# Minibinder designs against a Uliginosibacterium RNA 2',3'-cyclic phosphodiesterase

Target sequence: MVILVVARVLPRRRWRCWRAVQAEFTRTFFALWPPPEVAARLHALGKNKEGLPLRAGDLHLTLAFMGDVDAEEFECLRQIAASLSLPRASLRIRSLKYWPHNQILWAAPEIWPPELADFVTDLHAALTDAGFKLDVRDFVPHVTLLRKASTDLSLEVVEPVEWPLEGWSLAASAKSDGLRYRRLAEWAVA

Starting binder: MRTFAENLLIFIDENPDDPRLQRMRRRVLRAIANGGDDEDDVDEFLSDLFYMGVSEEDMERIRSGR

Predicted complex (target, then binder):
Amino acid sequence: MVILVVARVLPRRRWRCWRAVQAEFTRTFFALWPPPEVAARLHALGKNKEGLPLRAGDLHLTLAFMGDVDAEEFECLRQIAASLSLPRASLRIRSLKYWPHNQILWAAPEIWPPELADFVTDLHAALTDAGFKLDVRDFVPHVTLLRKASTDLSLEVVEPVEWPLEGWSLAASAKSDGLRYRRLAEWAVA
Amino acid sequence: MRTFAENLLIFIDENPDDPRLQRMRRRVLRAIANGGDDEDDVDEFLSDLFYMGVSEEDMERIRSGR
């Protein structure tokens, strides 16, 4: 069904009021967000590498991509997240990897803590139980450091970056203040 | 010669039953109005298509216009 059907059914006067209220879609995702000092250390891993670096304030580890959601769906996502509790855990970032097919240089966790894996499983199940469609295949935790990167690198071991989890966010693509993403709702670690 | 965003709009029209693709339409139309080849827009669209499970073959068709 086409979204514009509503415009054709309503009188011109109602259509104007309804259109003014008409929901906009927001490109939305759940992510772990590093504290500023961790973000700075992660950002530094991409120094002297060829590519377009993300700013330190934009570095994140996506847990679930939701796509374009309306205001009602966003509120549903907020309620689902409020029912979950991010465990106390720490990530250890020890390697850089490269995806040649999309030219992404990324930082990889060394060990994915089991309690965090359980949390992600619970999050994905809650989202799908609520009717959100997810591609849960090939969940590969990663922090994108550079876009359009050019390297022969398949794997590089680096000095460890310790990332104690402090919280997680429901974020959106909303270019503002030189950043690409805005955190619209946040939840602290348990 | 069509831009990436114009090719993506065609792909969206070819998939009328996929609501996730249809919801991208407004952003794609805005990107077309802004020239259609902005690298940040293109990268964002490619990321969306990846997370939606769009095949590499289809993504290449969108890139090339073929």

All structures and binding effects described here were computed, and however plausible, none was measured.

## Design 1: R23L, D43V, D48I, Y51A

Together, R23L, D43V, D48I and Y51A were predicted to weaken binding severely. In the parent, binder R23 had formed a salt bridge with target E73, D43 with target R147 and K148, and D48 with target R27, while Y51 lay against target F65. The variant could not be placed reliably, perhaps because so many charge pairs vanished at once.

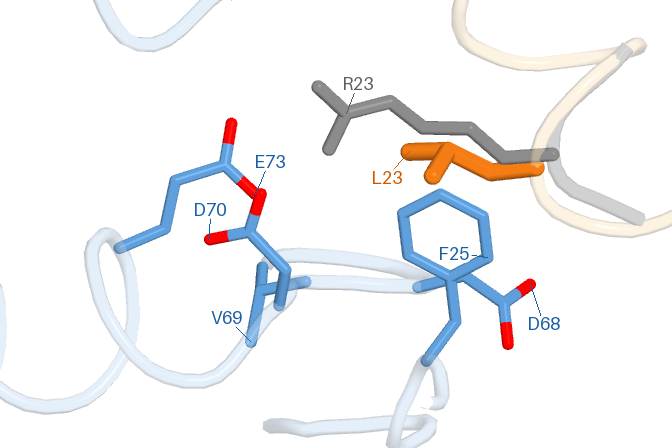
R23L overlaid on the parent's pose near target F25, D68 and E73, with the old side chain gray, the new one orange and target residues blue. Throughout, dashed lines are the polar contacts of just the one model drawn; the text goes by what most predictions agree on, which may be fewer bonds.

## Design 2: M59Q, E60L

The pair M59Q and E60L was predicted to be helpful. Neither helix 4 position had touched the target consistently. Now L60 packed against target H101 and Q59 grazed H101 and N102, although binder E44 lost its salt bridge to target R27. Added contact with this loop may explain the gain. This design became the parent.

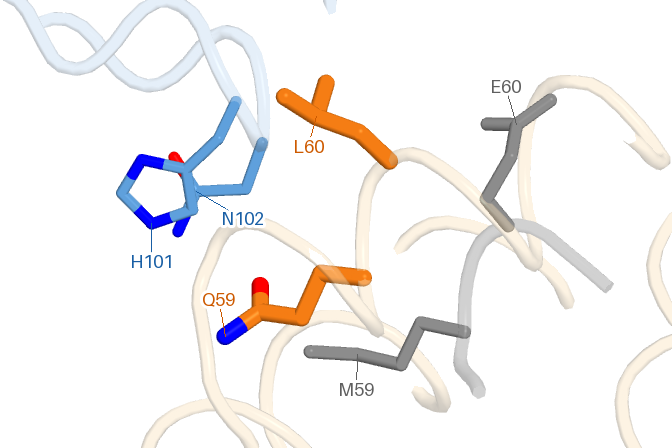
M59Q and E60L beside target H101 and N102.

## Design 3: R26G, E39D, D48V, F50M

Combining R26G, E39D, D48V and F50M was predicted to be very harmful. Binder V48 still touched target R27 and F65 but could not form the salt bridge to R27, while D39 gained one to target K148. M50 met target W99 and H142, as F50 had. Possible causes included the lost charge pair, the missing aromatic ring and a glycine loosening helix 2.

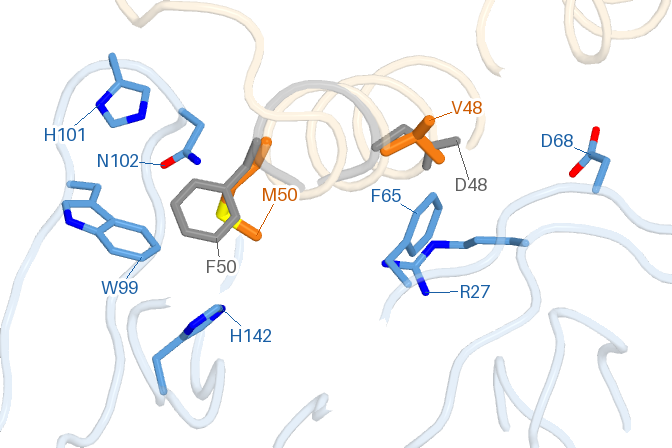
F50M and D48V with target R27, F65, W99 and H142.

## Design 4: R23Q, R27G, D43N, F50M

Predicted binding weakened sharply with R23Q, R27G, D43N and F50M, and no dependable pose emerged. Binder R23 and R27 had paired with target E73 and D68, respectively. Neutral replacements could not make these salt bridges, though the other two mutations may also have contributed.

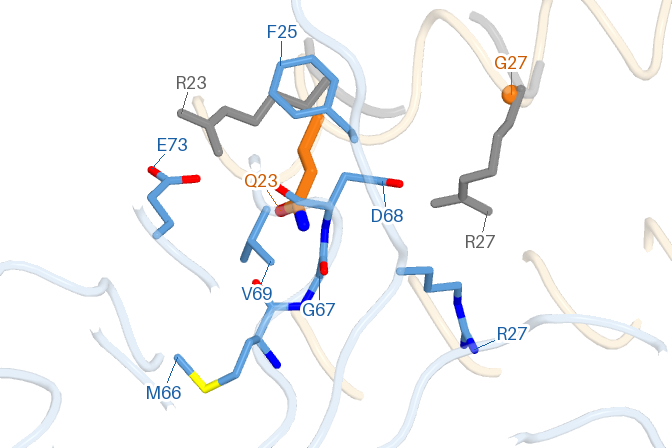
R23Q and R27G overlaid on the parent's pose near target F25, D68 and E73.

## Design 5: I10L, D43Y, Y51M, L60A

I10L, D43Y, Y51M and L60A were jointly predicted to do considerable harm. Binder M51 kept the tyrosine's packing against target T62, F65 and H142, without its hydrogen bonds to T62 and H142. A60 no longer reached target H101, Y43 traded target R147 for Q103 and K148, and position 10 stayed off the interface. Poorer packing at 51 and 60 was one possible explanation.

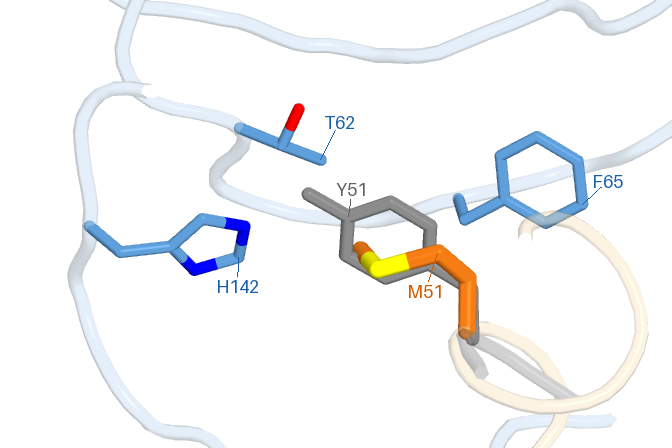
Y51M among target T62, F65 and H142.

## Design 6: D40W, Y51S

D40W with Y51S was predicted to weaken binding greatly, leaving no trustworthy pose. Binder D40 had formed salt bridges with target K175 and R180, which tryptophan could not replace. Serine was probably too small to fill the space Y51 had occupied against target T62, F65 and H142.

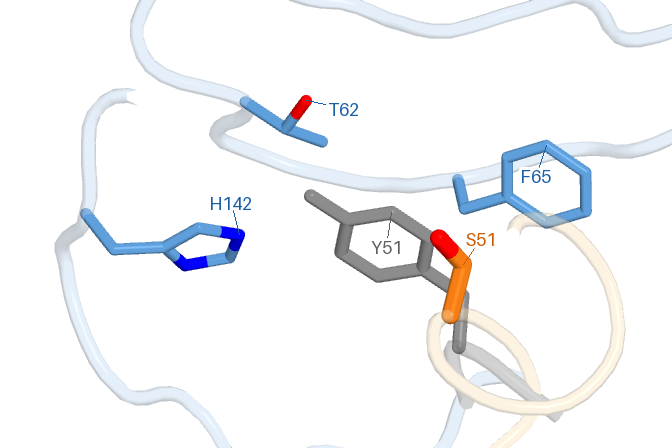
Y51S with target T62, F65 and H142.

## Design 7: E39P

On its own, E39P was predicted to be harmless, with no clear gain. Binder E39 had rested against target K148 without a salt bridge, and proline only brushed R147 and K148. The glutamate apparently contributed little. The parent was kept.

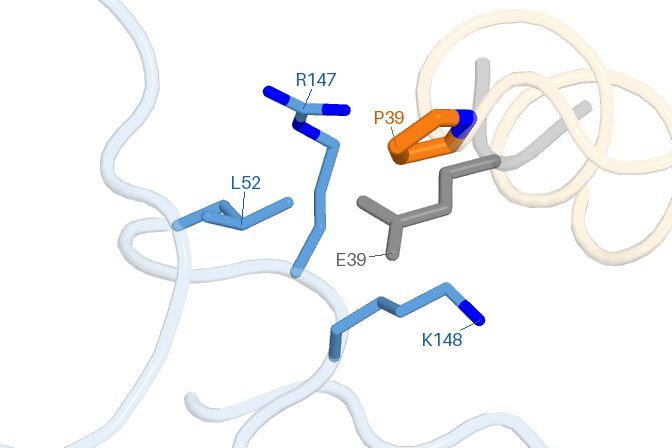
E39P near target R147 and K148.

## Design 8: R27Y, F50M

For R27Y plus F50M, the prediction was much weaker binding, with no reliable placement. Tyrosine removed the charge that had paired binder R27 with target D68, and methionine removed the ring lying against target W99 and H142. F50M had now appeared in three poorly performing designs, but never alone, so its share was uncertain.

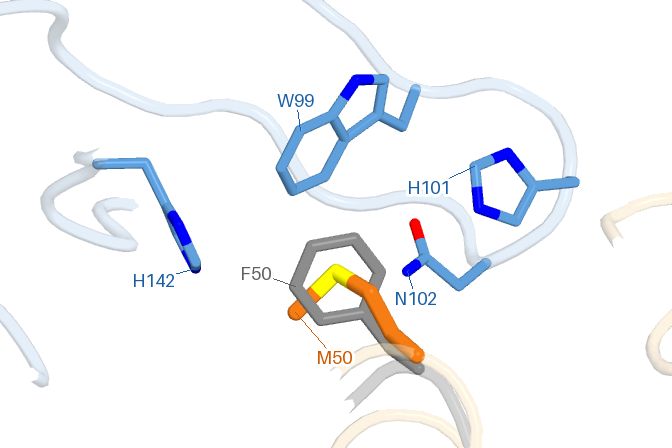
F50M near target W99 and H142.

## Design 9: M52F

The single mutation M52F was predicted to strengthen binding. Binder M52 had only skimmed target F65 and D135, whereas phenylalanine packed against F65 and G67. Its flat ring likely suited a surface formed by an aromatic residue and a glycine's exposed backbone. Binder E44 also regained its salt bridge to target R27. This design became the parent.

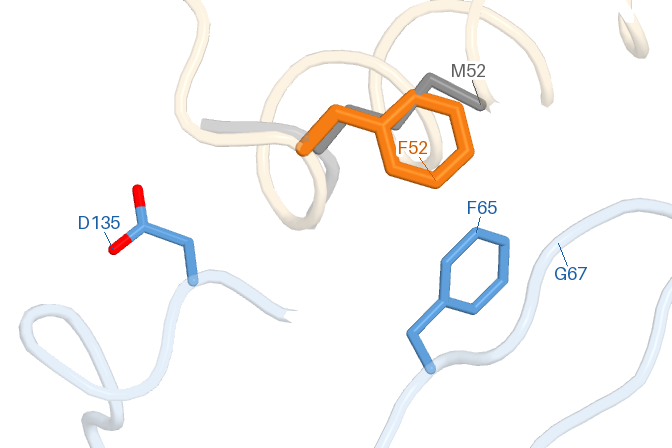
M52F beside target F65, G67 and D135.

## Design 10: F50Q

F50Q was predicted to be harmful. Glutamine still touched target W99 and added a hydrogen bond to target H101, but lost contact with H142. Elsewhere, binder D40 lost its salt bridge to target R180. A polar contact seemed a poor exchange for a ring packed against two aromatic side chains.

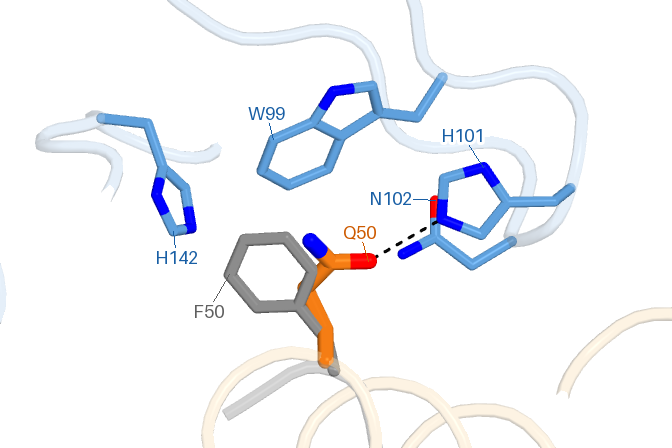
F50Q with target W99, H101 and H142.

## Design 11: D43Y, F50E, Y51M, Q59Y

A large weakening of binding was predicted for D43Y, F50E, Y51M and Q59Y. Binder E50 left target W99 and H142 for hydrogen bonds with H101 and N102, and M51 retained only target F65. Y43 packed against target I104 and R147 but gave up the salt bridges to R147 and K148, while Y59 made no lasting contact. Removing two neighbouring rings probably stripped much of the central packing.

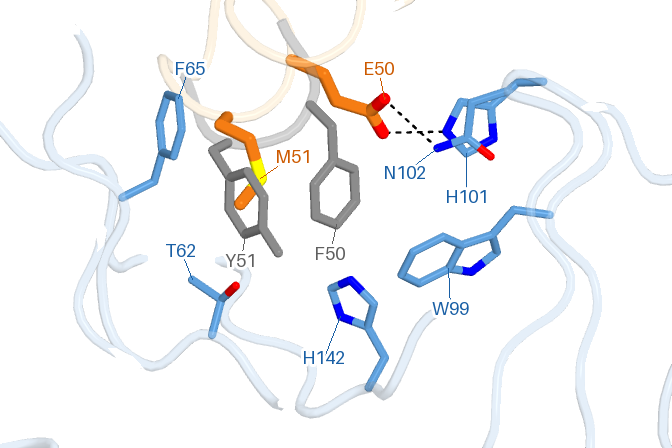
Y51M and F50E with target T62, F65, W99, H101 and H142.

## Design 12: E39P, D43S, S47E, R63L

As a set, E39P, D43S, S47E and R63L were predicted to be helpful. Binder S47 had made a hydrogen bond to target R27, and the longer, charged E47 formed salt bridges with both target R27 and R147. S43 still touched R147 but lost the aspartate's salt bridges, P39 lay against target K148, and L63 grazed target H101. Moving the acid from 43 to 47 was a plausible source of the gain, though it was never tested separately. All four mutations passed into the new parent.

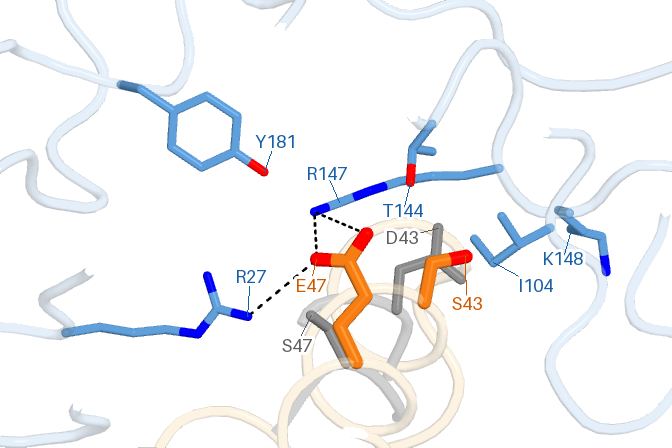
D43S and S47E near target R27, R147 and K148.

## Design 13: R26H, L46R, F50L, F52Q

R26H, L46R, F50L and F52Q together were predicted to be strongly harmful. Binder L50 made only glancing contacts with target W99, H101 and N102, losing H142, and Q52 kept target F65 but lost G67. R46 exchanged packing on target N102 for a hydrogen bond to the H101 backbone, and H26 had no stable contact. The result again suggested a need for rings on helix 3.

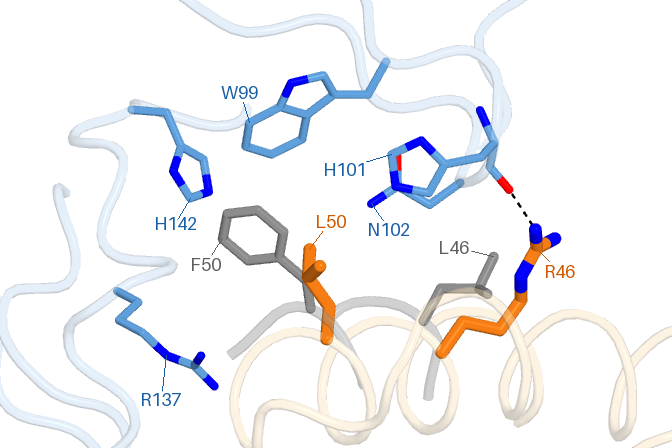
F50L and L46R near target W99, H101, N102 and H142.

## Design 14: E44D, F52A

With E44D and F52A, binding was predicted to weaken substantially. Binder D44 kept its contacts with target R27 and added salt bridges to target R147 and R180, but A52 reached neither target F65 nor G67. Given the earlier benefit of M52F, the lost ring was the likelier cause, and the extra charge pairs did not rescue the design.

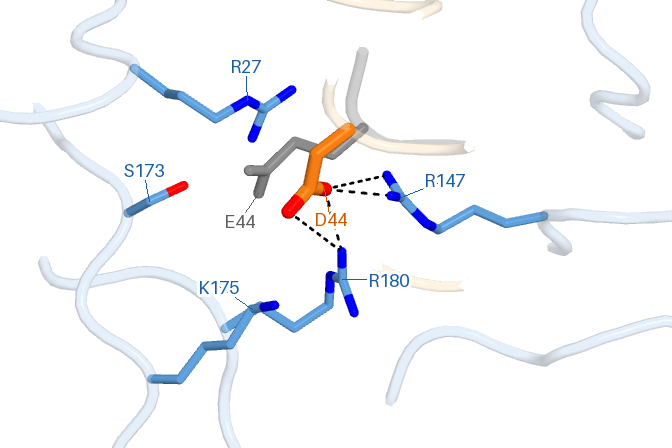
E44D among target R27, R147 and R180.

## Design 15: Y51F

Y51F was predicted to be harmless, leaving binding about the same. Phenylalanine preserved the packing against target T62, F65 and H142 while dropping the hydrogen bonds to T62 and H142. This suggested that the ring mattered more than the hydroxyl, consistent with the poor designs carrying alanine, serine or methionine here. The parent kept Y51.

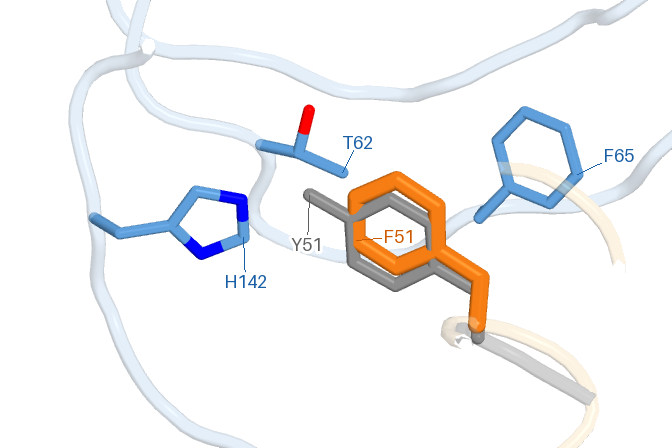
Y51F with target T62, F65 and H142.

## Design 16: M24N, L46H, D48I, F52I

The combination M24N, L46H, D48I and F52I was predicted to weaken binding. Binder I48 still touched target R27 but lost the salt bridge and the contact with target F65. I52 left target F65 and G67 and merely brushed D135. H46 kept the contact with target N102, and N24 lost a faint one with target D68. The losses at 48 and 52 seemed the likeliest explanation.

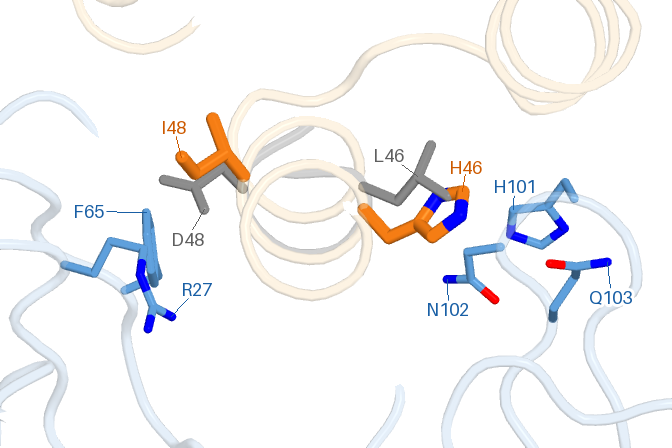
D48I and L46H near target R27, F65 and N102.

## Design 17: R20Q, Q59Y

R20Q paired with Q59Y was predicted to be very harmful. Binder Q20 removed a positive charge near target K133 and hydrogen-bonded to its backbone, while Y59 packed against target H101. These seemingly favorable contacts did not explain the outcome. Elsewhere, binder E44 lost its salt bridge and backbone hydrogen bond to target R27, which may have contributed.

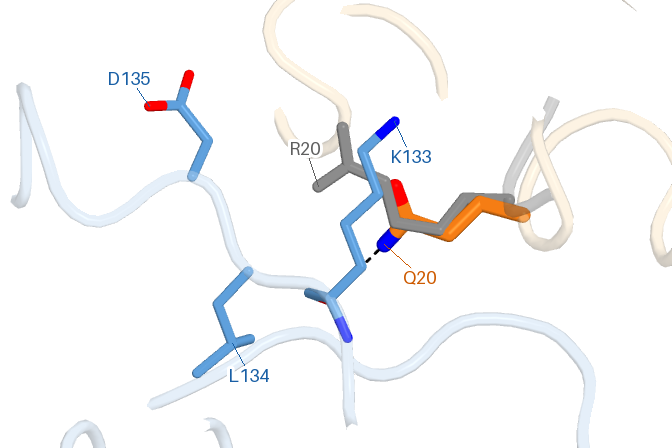
R20Q beside target K133, L134 and D135.

## What the predictions favored against this target

Design 12 was the best overall, carrying E39P, D43S, S47E, M52F, M59Q, E60L and R63L. It had a confidently modelled interface and was predicted to bind far more strongly than the starting binder.

Final binder: MRTFAENLLIFIDENPDDPRLQRMRRRVLRAIANGGDDPDDVSEFLEDLFYFGVSEEDQLRILSGR

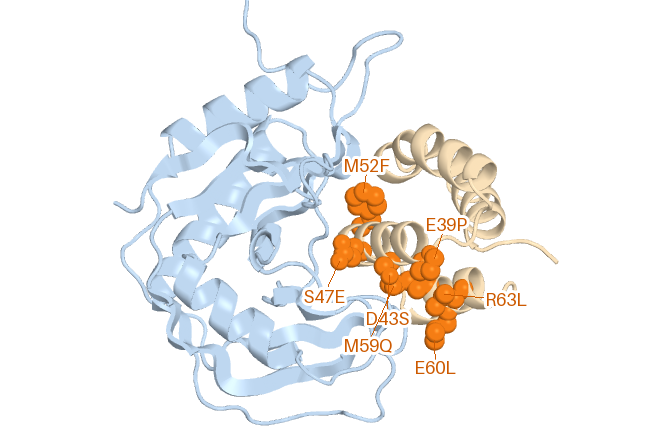
The final complex, with the target pale blue, the binder pale orange and side chains that differ from the start as orange spheres.

The predictions favored three aromatic residues on binder helix 3: F50 against target W99 and H142, tyrosine or phenylalanine at 51 against target T62, F65 and H142, and F52 against target F65 and G67. Single mutations supported these most directly.

Around them, the best design matched the target's charges. Binder E44, E47 and D48 surrounded target R27, with E47 also reaching R147 and D40 pairing with R180. On helix 2, binder R23 and R27 met target E73 and D68, and on helix 4, L60 packed against target H101. Evidence for these positions came from combined mutations and was less certain. Position 39 tolerated proline, and 43 accepted serine alongside E47.

The predictions argued against replacing the three rings with non-aromatic side chains, neutralizing binder positions 23, 27, 40 or 48, and giving up aromatic packing for extra hydrogen bonds or salt bridges.